Fitting a minibinder to NADH-quinone oxidoreductase

A surface that mixes oily and charged side chains poses a chemical problem: a binder must cover the oily ones without leaving charges stranded away from water and without partners. The site considered here is such a surface, on an NADH-quinone oxidoreductase from Negativicutes, and the binder is a 70-residue minibinder with two helices. Every structure and binding effect described is a computer prediction, not a measurement.

The target sequence is MSRKYLNKVLLGKIENIFKDSVEFIGEEDSPAILTDAKHLLDVLTYLKKEPAIWLNMLSNETAVDYPEYYEMVYHLYSQMVGHTVVVKVRLPKENPVVPSITKIWQSADFQEREIYDLMGIIFEGHSNLKRILLPDDFEGHPLQKNFKALKRETGC

The starting binder is QKELNKFQRKILEAFLGKYKKRLREYLEEYQEARSSGLSGEEKDKAYKKLAEVLNKKRKKRKFLYYLFLN

Predicted starting complex, target first:
């Protein structure tokens, strides 16, 4: 199915409101919106509530383990307008903390729990942030690329 | 946007429970390899199996989260 991306007029409106708090990255015709943990909730709340944008659905939430940071990726969709956008946040690996977005889209609940469980990203404000797949006493986060190295260093 | 209710949560947790049951054998294999005197290569093999099974069903799990929570 062909996807319609946020048009240039709406992207310009976002840029004017958030200025240095957002950056457009990737393909010129369908850029992702890069922001930081500090401004994430304000950006996402605007994208959901602004009538011309109205991104009422979180269609996917995932994390990518890059060499220098984790990157949260949010796929947003408007059922009413019929367009989509990707929002990204880069997190330091030594302190991978980002606000929970469950207050904006409750559908993030189990997605955030899985990302915490497998990748170790902490979602501030999530009401029940605990493992959902692995046992509660499992040590570490097995989908981190450095998972084996950490276990060797601790002598286990 | 619908709120996750008690009934929808129970259905989703039951589906996850079936997946966790299938995952248990791989978890046991990983934990045995980790506590053993096996070579680093053999431990890495057990880790790779666990990571693969976790990734194999990830798209299905995310679809269920989307379907039941939206």

The binder's first helix runs past the target's Phe110 and along a loop bearing Leu133, Pro135 and Phe138. Its second helix returns past the target's Phe147, Pro142 and Glu114 to a strand bearing Met57. Every substitution is made in the binder, and each variant is compared with the template, the best design so far, which is initially the starting binder.

If tyrosine 65 to phenylalanine were made, would you expect a stronger or weaker binder? Weaker, the prediction says. Tyr65, in the second helix, lies against the target's Phe110, Gln111 and Glu114 and hydrogen bonds to Glu114. Phenylalanine keeps that packing and adds the target's Ile132, but has no hydroxyl for the hydrogen bond. Other contacts shift too: the binder's Lys62 gains a salt bridge to Glu114, while its Arg9 loses one to the target's Asp109. The missing hydroxyl is the likely cost, and the template stays.

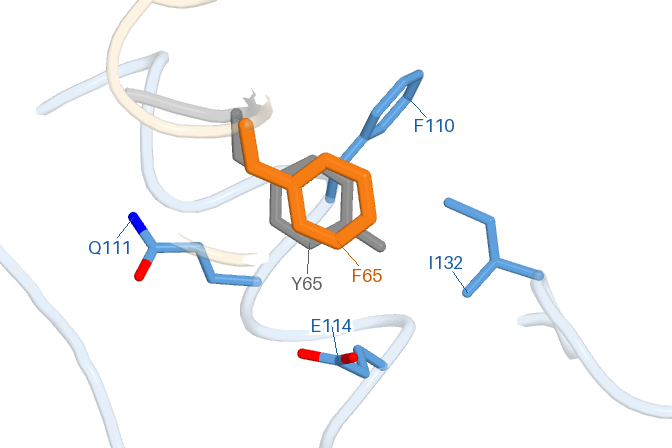
Tyrosine 65 to phenylalanine beside the target's Phe110, Gln111, Glu114 and Ile132, with the old side chain gray, the new one orange and target residues blue. Dashes in these pictures mark polar contacts in a single prediction; a bond that most other predictions lack is treated as absent in the text.

Which direction does predicted affinity move with arginine 58 to leucine? Sharply downward. Arg58, in the second helix, only grazes the target's Glu114 and Leu143, yet the variant cannot be placed on the target with confidence. Positive charge near Glu114 may matter, but such light contacts do not explain so large a loss. Arg58 is kept.

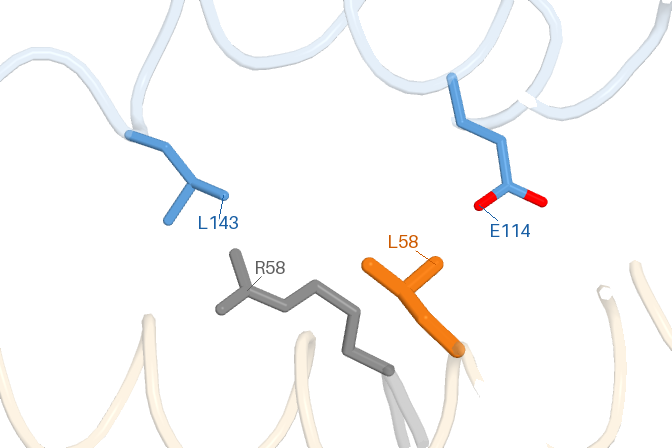
Arginine 58 to leucine near the target's Glu114 and Leu143.

Does tyrosine 65 to aspartate weaken predicted binding? Yes, greatly, and no reliable complex emerges. Aspartate removes the ring that covers the target's Phe110 and would bring a negative charge toward Glu114, so it probably fails on both shape and charge. Tyr65 remains.

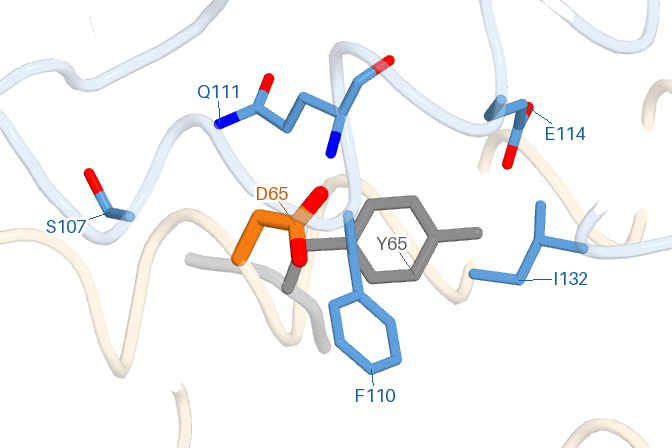
Tyrosine 65 to aspartate, laid onto the template's pose, with the target's Phe110, Gln111 and Glu114.

Would glutamine 1 to aspartate, glutamate 3 to tyrosine, glycine 40 to aspartate and tyrosine 47 to lysine together give a stronger or weaker binder? Weaker, as modelled. Positions 1, 3 and 40 make no steady target contact before or after. Tyr47, in the second helix, rests on the target's Pro142, Phe147 and Lys148 and hydrogen bonds to the Pro142 backbone, whereas lysine merely brushes Lys145 and Phe147. The binder's Asn55 also loses touch with the target's Leu143. Position 47 is the natural suspect, though it is not tested alone, and none of these substitutions is kept.

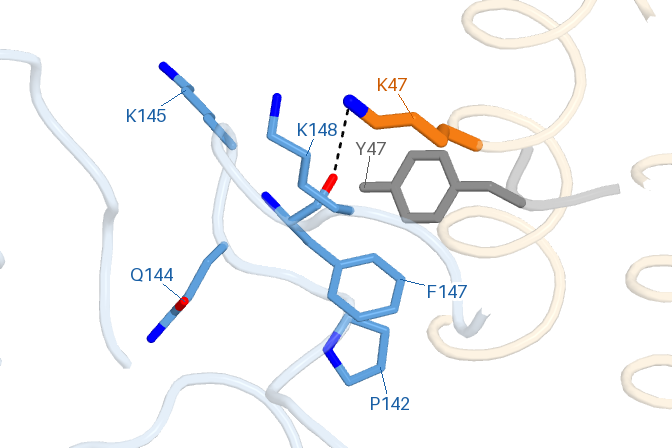
Tyrosine 47 to lysine among the target's Pro142, Lys145, Phe147 and Lys148.

Where does computed affinity go with arginine 61 to tyrosine? Far down. Arg61, in the second helix, forms a salt bridge with the target's Glu114 while lying against Leu133. The variant has no trustworthy binding pose, plausibly because a rigid, neutral ring cannot replace a flexible chain with a charged tip. The template is unchanged.

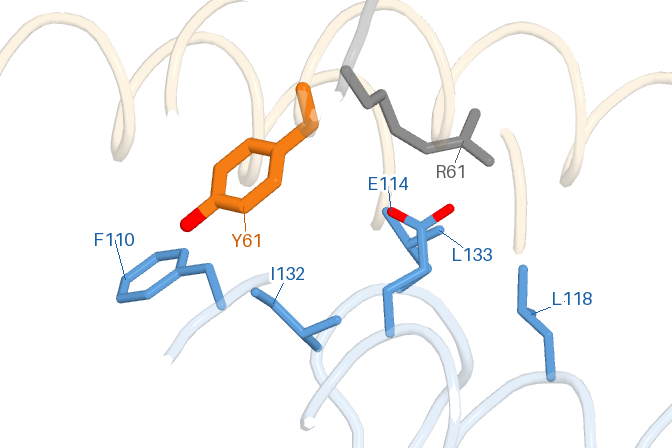
Arginine 61 to tyrosine, laid onto the template's pose, near the target's Glu114 and Leu133.

Does arginine 34 to lysine make this a weaker binder? No, predicted binding is about the same. Both side chains reach from the first helix to form a salt bridge with the target's Glu139. Arginine also touches the target's like-charged Lys151, which lysine does not. Either positive residue seems to serve, and Arg34 stays.

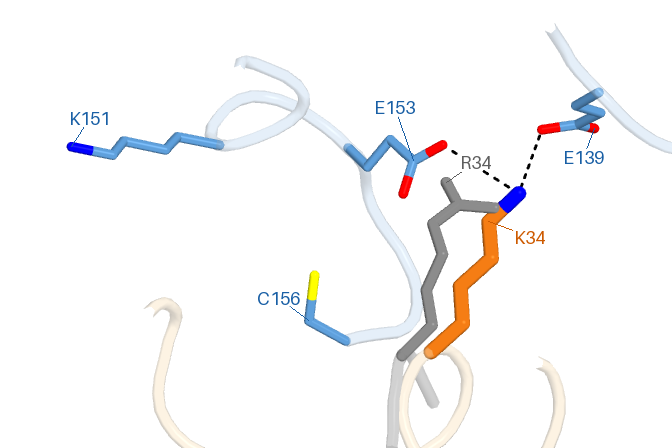
Arginine 34 to lysine with the target's Glu139 and Lys151.

With lysine 2 to histidine, tyrosine 19 to phenylalanine, arginine 61 to lysine and tyrosine 65 to methionine, would you call the result stronger or weaker? Much weaker in the prediction, with no dependable pose. Lys2 has no steady target contact, and Tyr19 leans on the target's Leu133. Arg61 and Tyr65 both bond to the target's Glu114, so altering them together may undo that anchor even though lysine keeps the charge. No single substitution can be blamed, and the set is dropped.

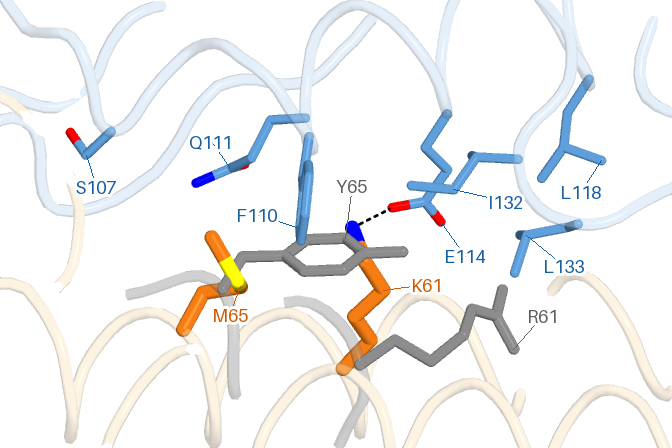
Tyrosine 65 to methionine and arginine 61 to lysine around the target's Phe110, Glu114 and Leu133.

Which way does predicted affinity move with leucine 27 to valine? Upward. In the first helix, both side chains sit against the target's Pro135 and Phe138, but with valine the binder's Leu23 also reaches the target's Leu133. The shorter side chain may let the helix settle closer to this loop. This variant becomes the template.

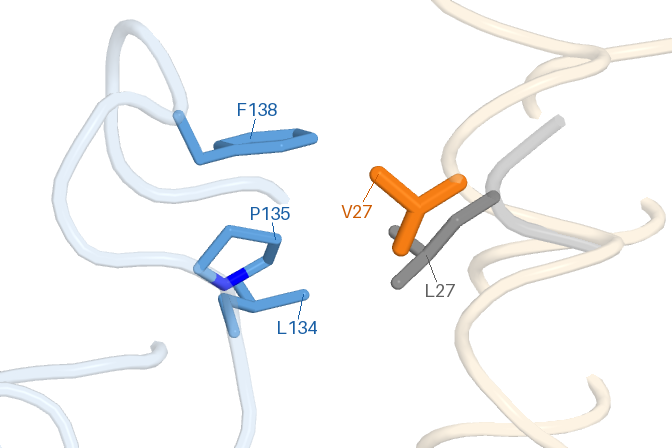
Leucine 27 to valine against the target's Leu134, Pro135 and Phe138.

Does valine 27 to methionine weaken the binder? Yes, by a large predicted margin. Methionine touches the same target residues, Pro135 and Phe138, so the contacts alone offer no explanation. Still, the order of valine, then leucine, then methionine suggests a tight space that favors a compact side chain. Val27 is retained.

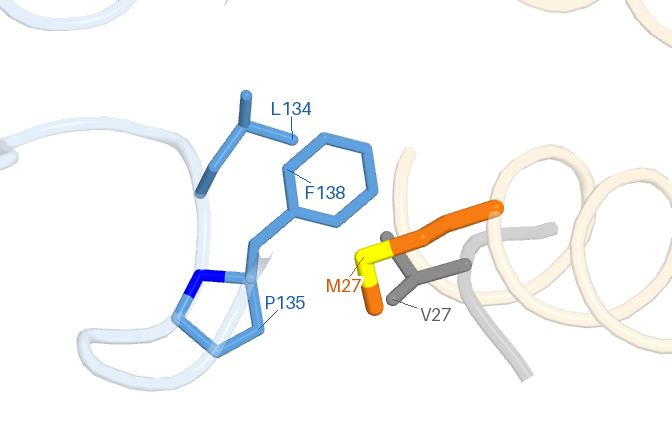
Valine 27 to methionine against the target's Leu134, Pro135 and Phe138.

If arginine 9 to tyrosine were made, would you expect stronger or weaker binding? Neither; the computed result is comparable. Arg9, early in the first helix, forms a salt bridge with the target's Asp109 and touches Phe110. Tyrosine hydrogen bonds to Asp109 and lies against both residues, apparently an even trade. The template keeps Arg9.

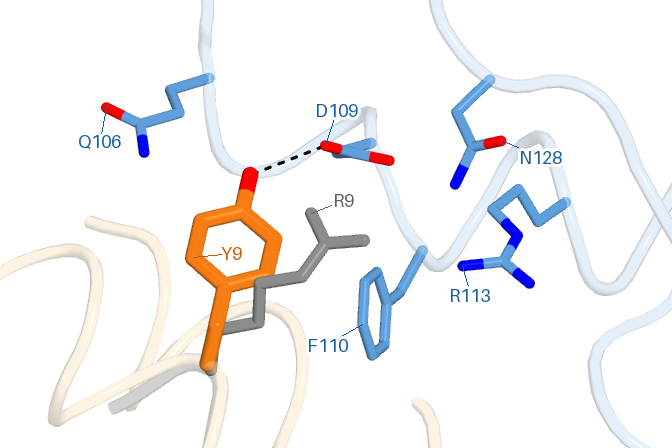
Arginine 9 to tyrosine beside the target's Asp109 and Phe110.

Which direction does modelled affinity take with glutamine 1 to aspartate? It stays roughly put. At the binder's tip, Gln1 scarcely reaches the target's Gln106 and aspartate has no steady partner, so little seems to be at stake. The template stands.

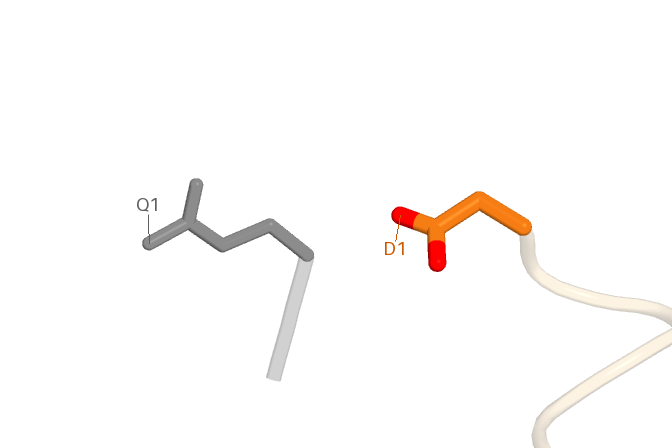
Glutamine 1 to aspartate, with the old binder laid onto the new pose and no target residue close enough to draw.

Do leucine 12 to asparagine, lysine 20 to isoleucine, leucine 23 to arginine and tyrosine 30 to arginine weaken predicted binding? Yes, severely, leaving no credible pose. All lie in the first helix, where Leu12 meets the target's Phe110, Lys20 and Leu23 meet Leu133, and Tyr30 meets Phe138 and Phe147. Most of these substitutions put polar or charged groups against oily surface, a likely cause, although their effects cannot be separated. None is carried forward.

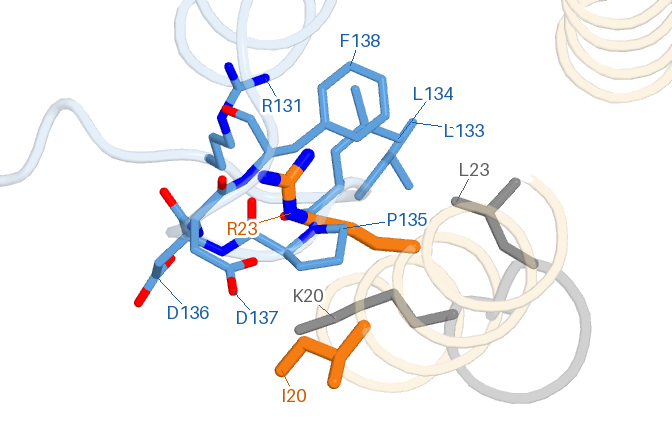
Leucine 23 to arginine and lysine 20 to isoleucine, laid onto the template's pose, along the target's Leu133, Leu134 and Pro135.

Would glutamine 1 to aspartate, arginine 9 to tyrosine, lysine 20 to arginine and tyrosine 66 to phenylalanine make a stronger or weaker binder? Stronger, by prediction. Asp1 again has no steady contact, and Tyr9 again engages the target's Asp109 and Phe110. Arg20 stays against the target's Leu133 and adds a hydrogen bond to the Ile132 backbone, despite nearing the like-charged Arg113. Phe66, late in the second helix, covers the target's Met57 and Ser59 as tyrosine did, and the binder's Asn70 gains packing against the target's Ser107. The first two substitutions make little difference singly, which points toward positions 20 and 66 or a combined effect. All four enter the template.

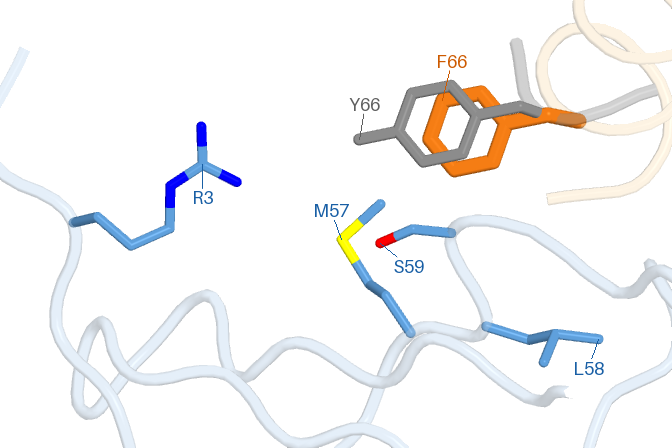
Tyrosine 66 to phenylalanine beside the target's Met57, Leu58 and Ser59.

How does predicted affinity move with tyrosine 9 to arginine, tyrosine 30 to alanine, glutamine 31 to glutamate and tyrosine 65 to leucine? Steeply downward. Arg9 recovers its salt bridge with the target's Asp109 but no longer touches Phe110. Ala30 loses the target's Phe138 and Phe147, while Glu31 still meets Phe138 but brings negative charge near the target's Asp137. Leu65 retains only the target's Gln111, giving up Phe110 and Glu114. The binder's Tyr47 also slips off the target's Pro142. Losing the rings at 30 and 65 probably matters most, though neither substitution is isolated. The template holds.

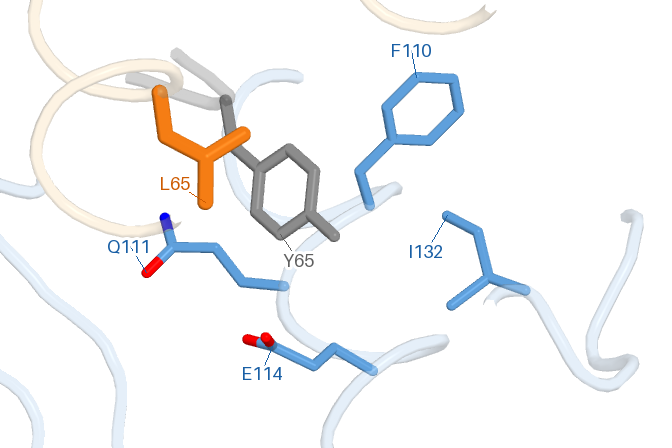
Tyrosine 65 to leucine with the target's Phe110, Gln111 and Glu114.

Do tyrosine 30 to histidine, serine 39 to asparagine, asparagine 55 to aspartate and tyrosine 65 to alanine make a weaker binder? Yes, far weaker as computed, and its placement is uncertain. Ser39, between the helices, has no steady target contact. Histidine offers the target's Phe138 and Phe147 a smaller, more polar ring, aspartate puts charge where Asn55 touches the target's Leu143, and alanine would leave a gap by Phe110 and Glu114. Any of these could contribute, and the variant is set aside.

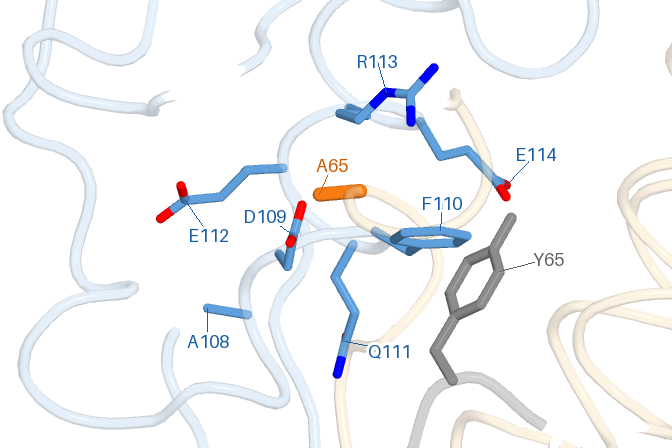
Tyrosine 65 to alanine, laid onto the template's pose, near the target's Phe110, Gln111 and Glu114.

If glycine 40 to leucine were made, would you call the result stronger or weaker? Neither; predicted binding is much as before. Gly40, at the start of the second helix, has no steady target contact, and leucine just skims the target's Arg152. Elsewhere, the binder's Arg58 gains a salt bridge to the target's Glu114, while Asn70 loses its packing on Ser107. The position seems peripheral, and Gly40 stays.

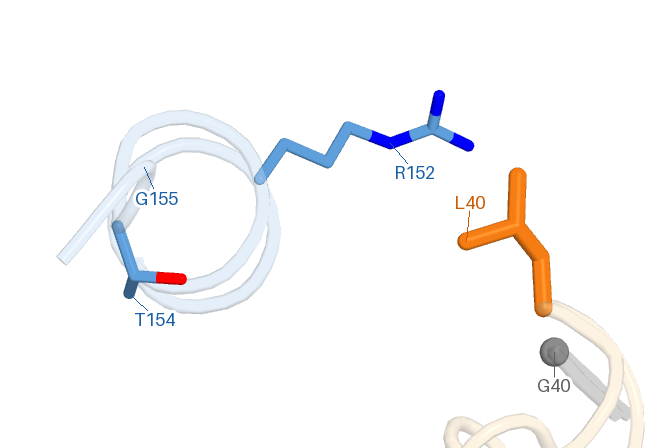
Glycine 40 to leucine near the target's Arg152, Thr154 and Gly155.

The best design overall carries Asp1, Tyr9, Arg20, Val27 and Phe66. It is predicted to bind far better than the starting binder, with a confidently modelled interface.

Its sequence is DKELNKFQYKILEAFLGKYRKRLREYVEEYQEARSSGLSGEEKDKAYKKLAEVLNKKRKKRKFLYFLFLN

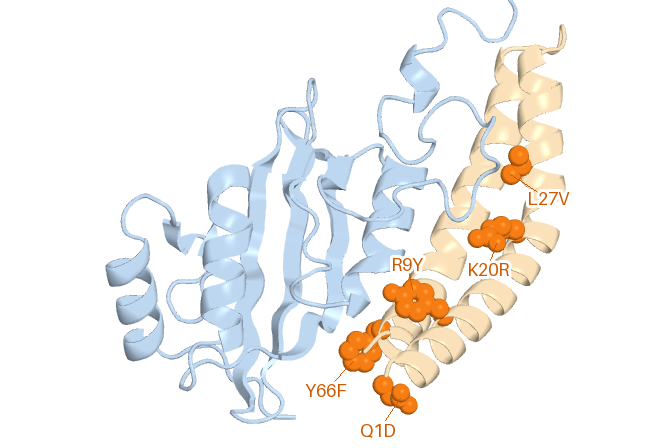
The final complex, with the target pale blue, the binder pale orange and side chains that differ from the start as orange spheres.

What does this target want from a binder? Around its Glu114, the predictions favor tyrosine at binder position 65, supplying both a ring for Phe110 and a hydroxyl for the glutamate, with arginines at 58 and 61. Against its Pro135 and Phe138, they favor a compact valine at 27. Evidence from combined substitutions also supports the binder's Tyr30 and Tyr47 by the target's Phe147, Leu12 by Phe110, Leu23 and Arg20 by Leu133, and Phe66 by Met57.

There is more freedom at binder position 9, where arginine or tyrosine can engage the target's Asp109, at 34, where arginine or lysine can pair with Glu139, and at the outlying positions 1 and 40. The predictions disfavor a long side chain at 27, every replacement tried for Tyr65, neutral residues at 58 or 61 and, less certainly, polar or charged groups on the face that covers the target's oily patches.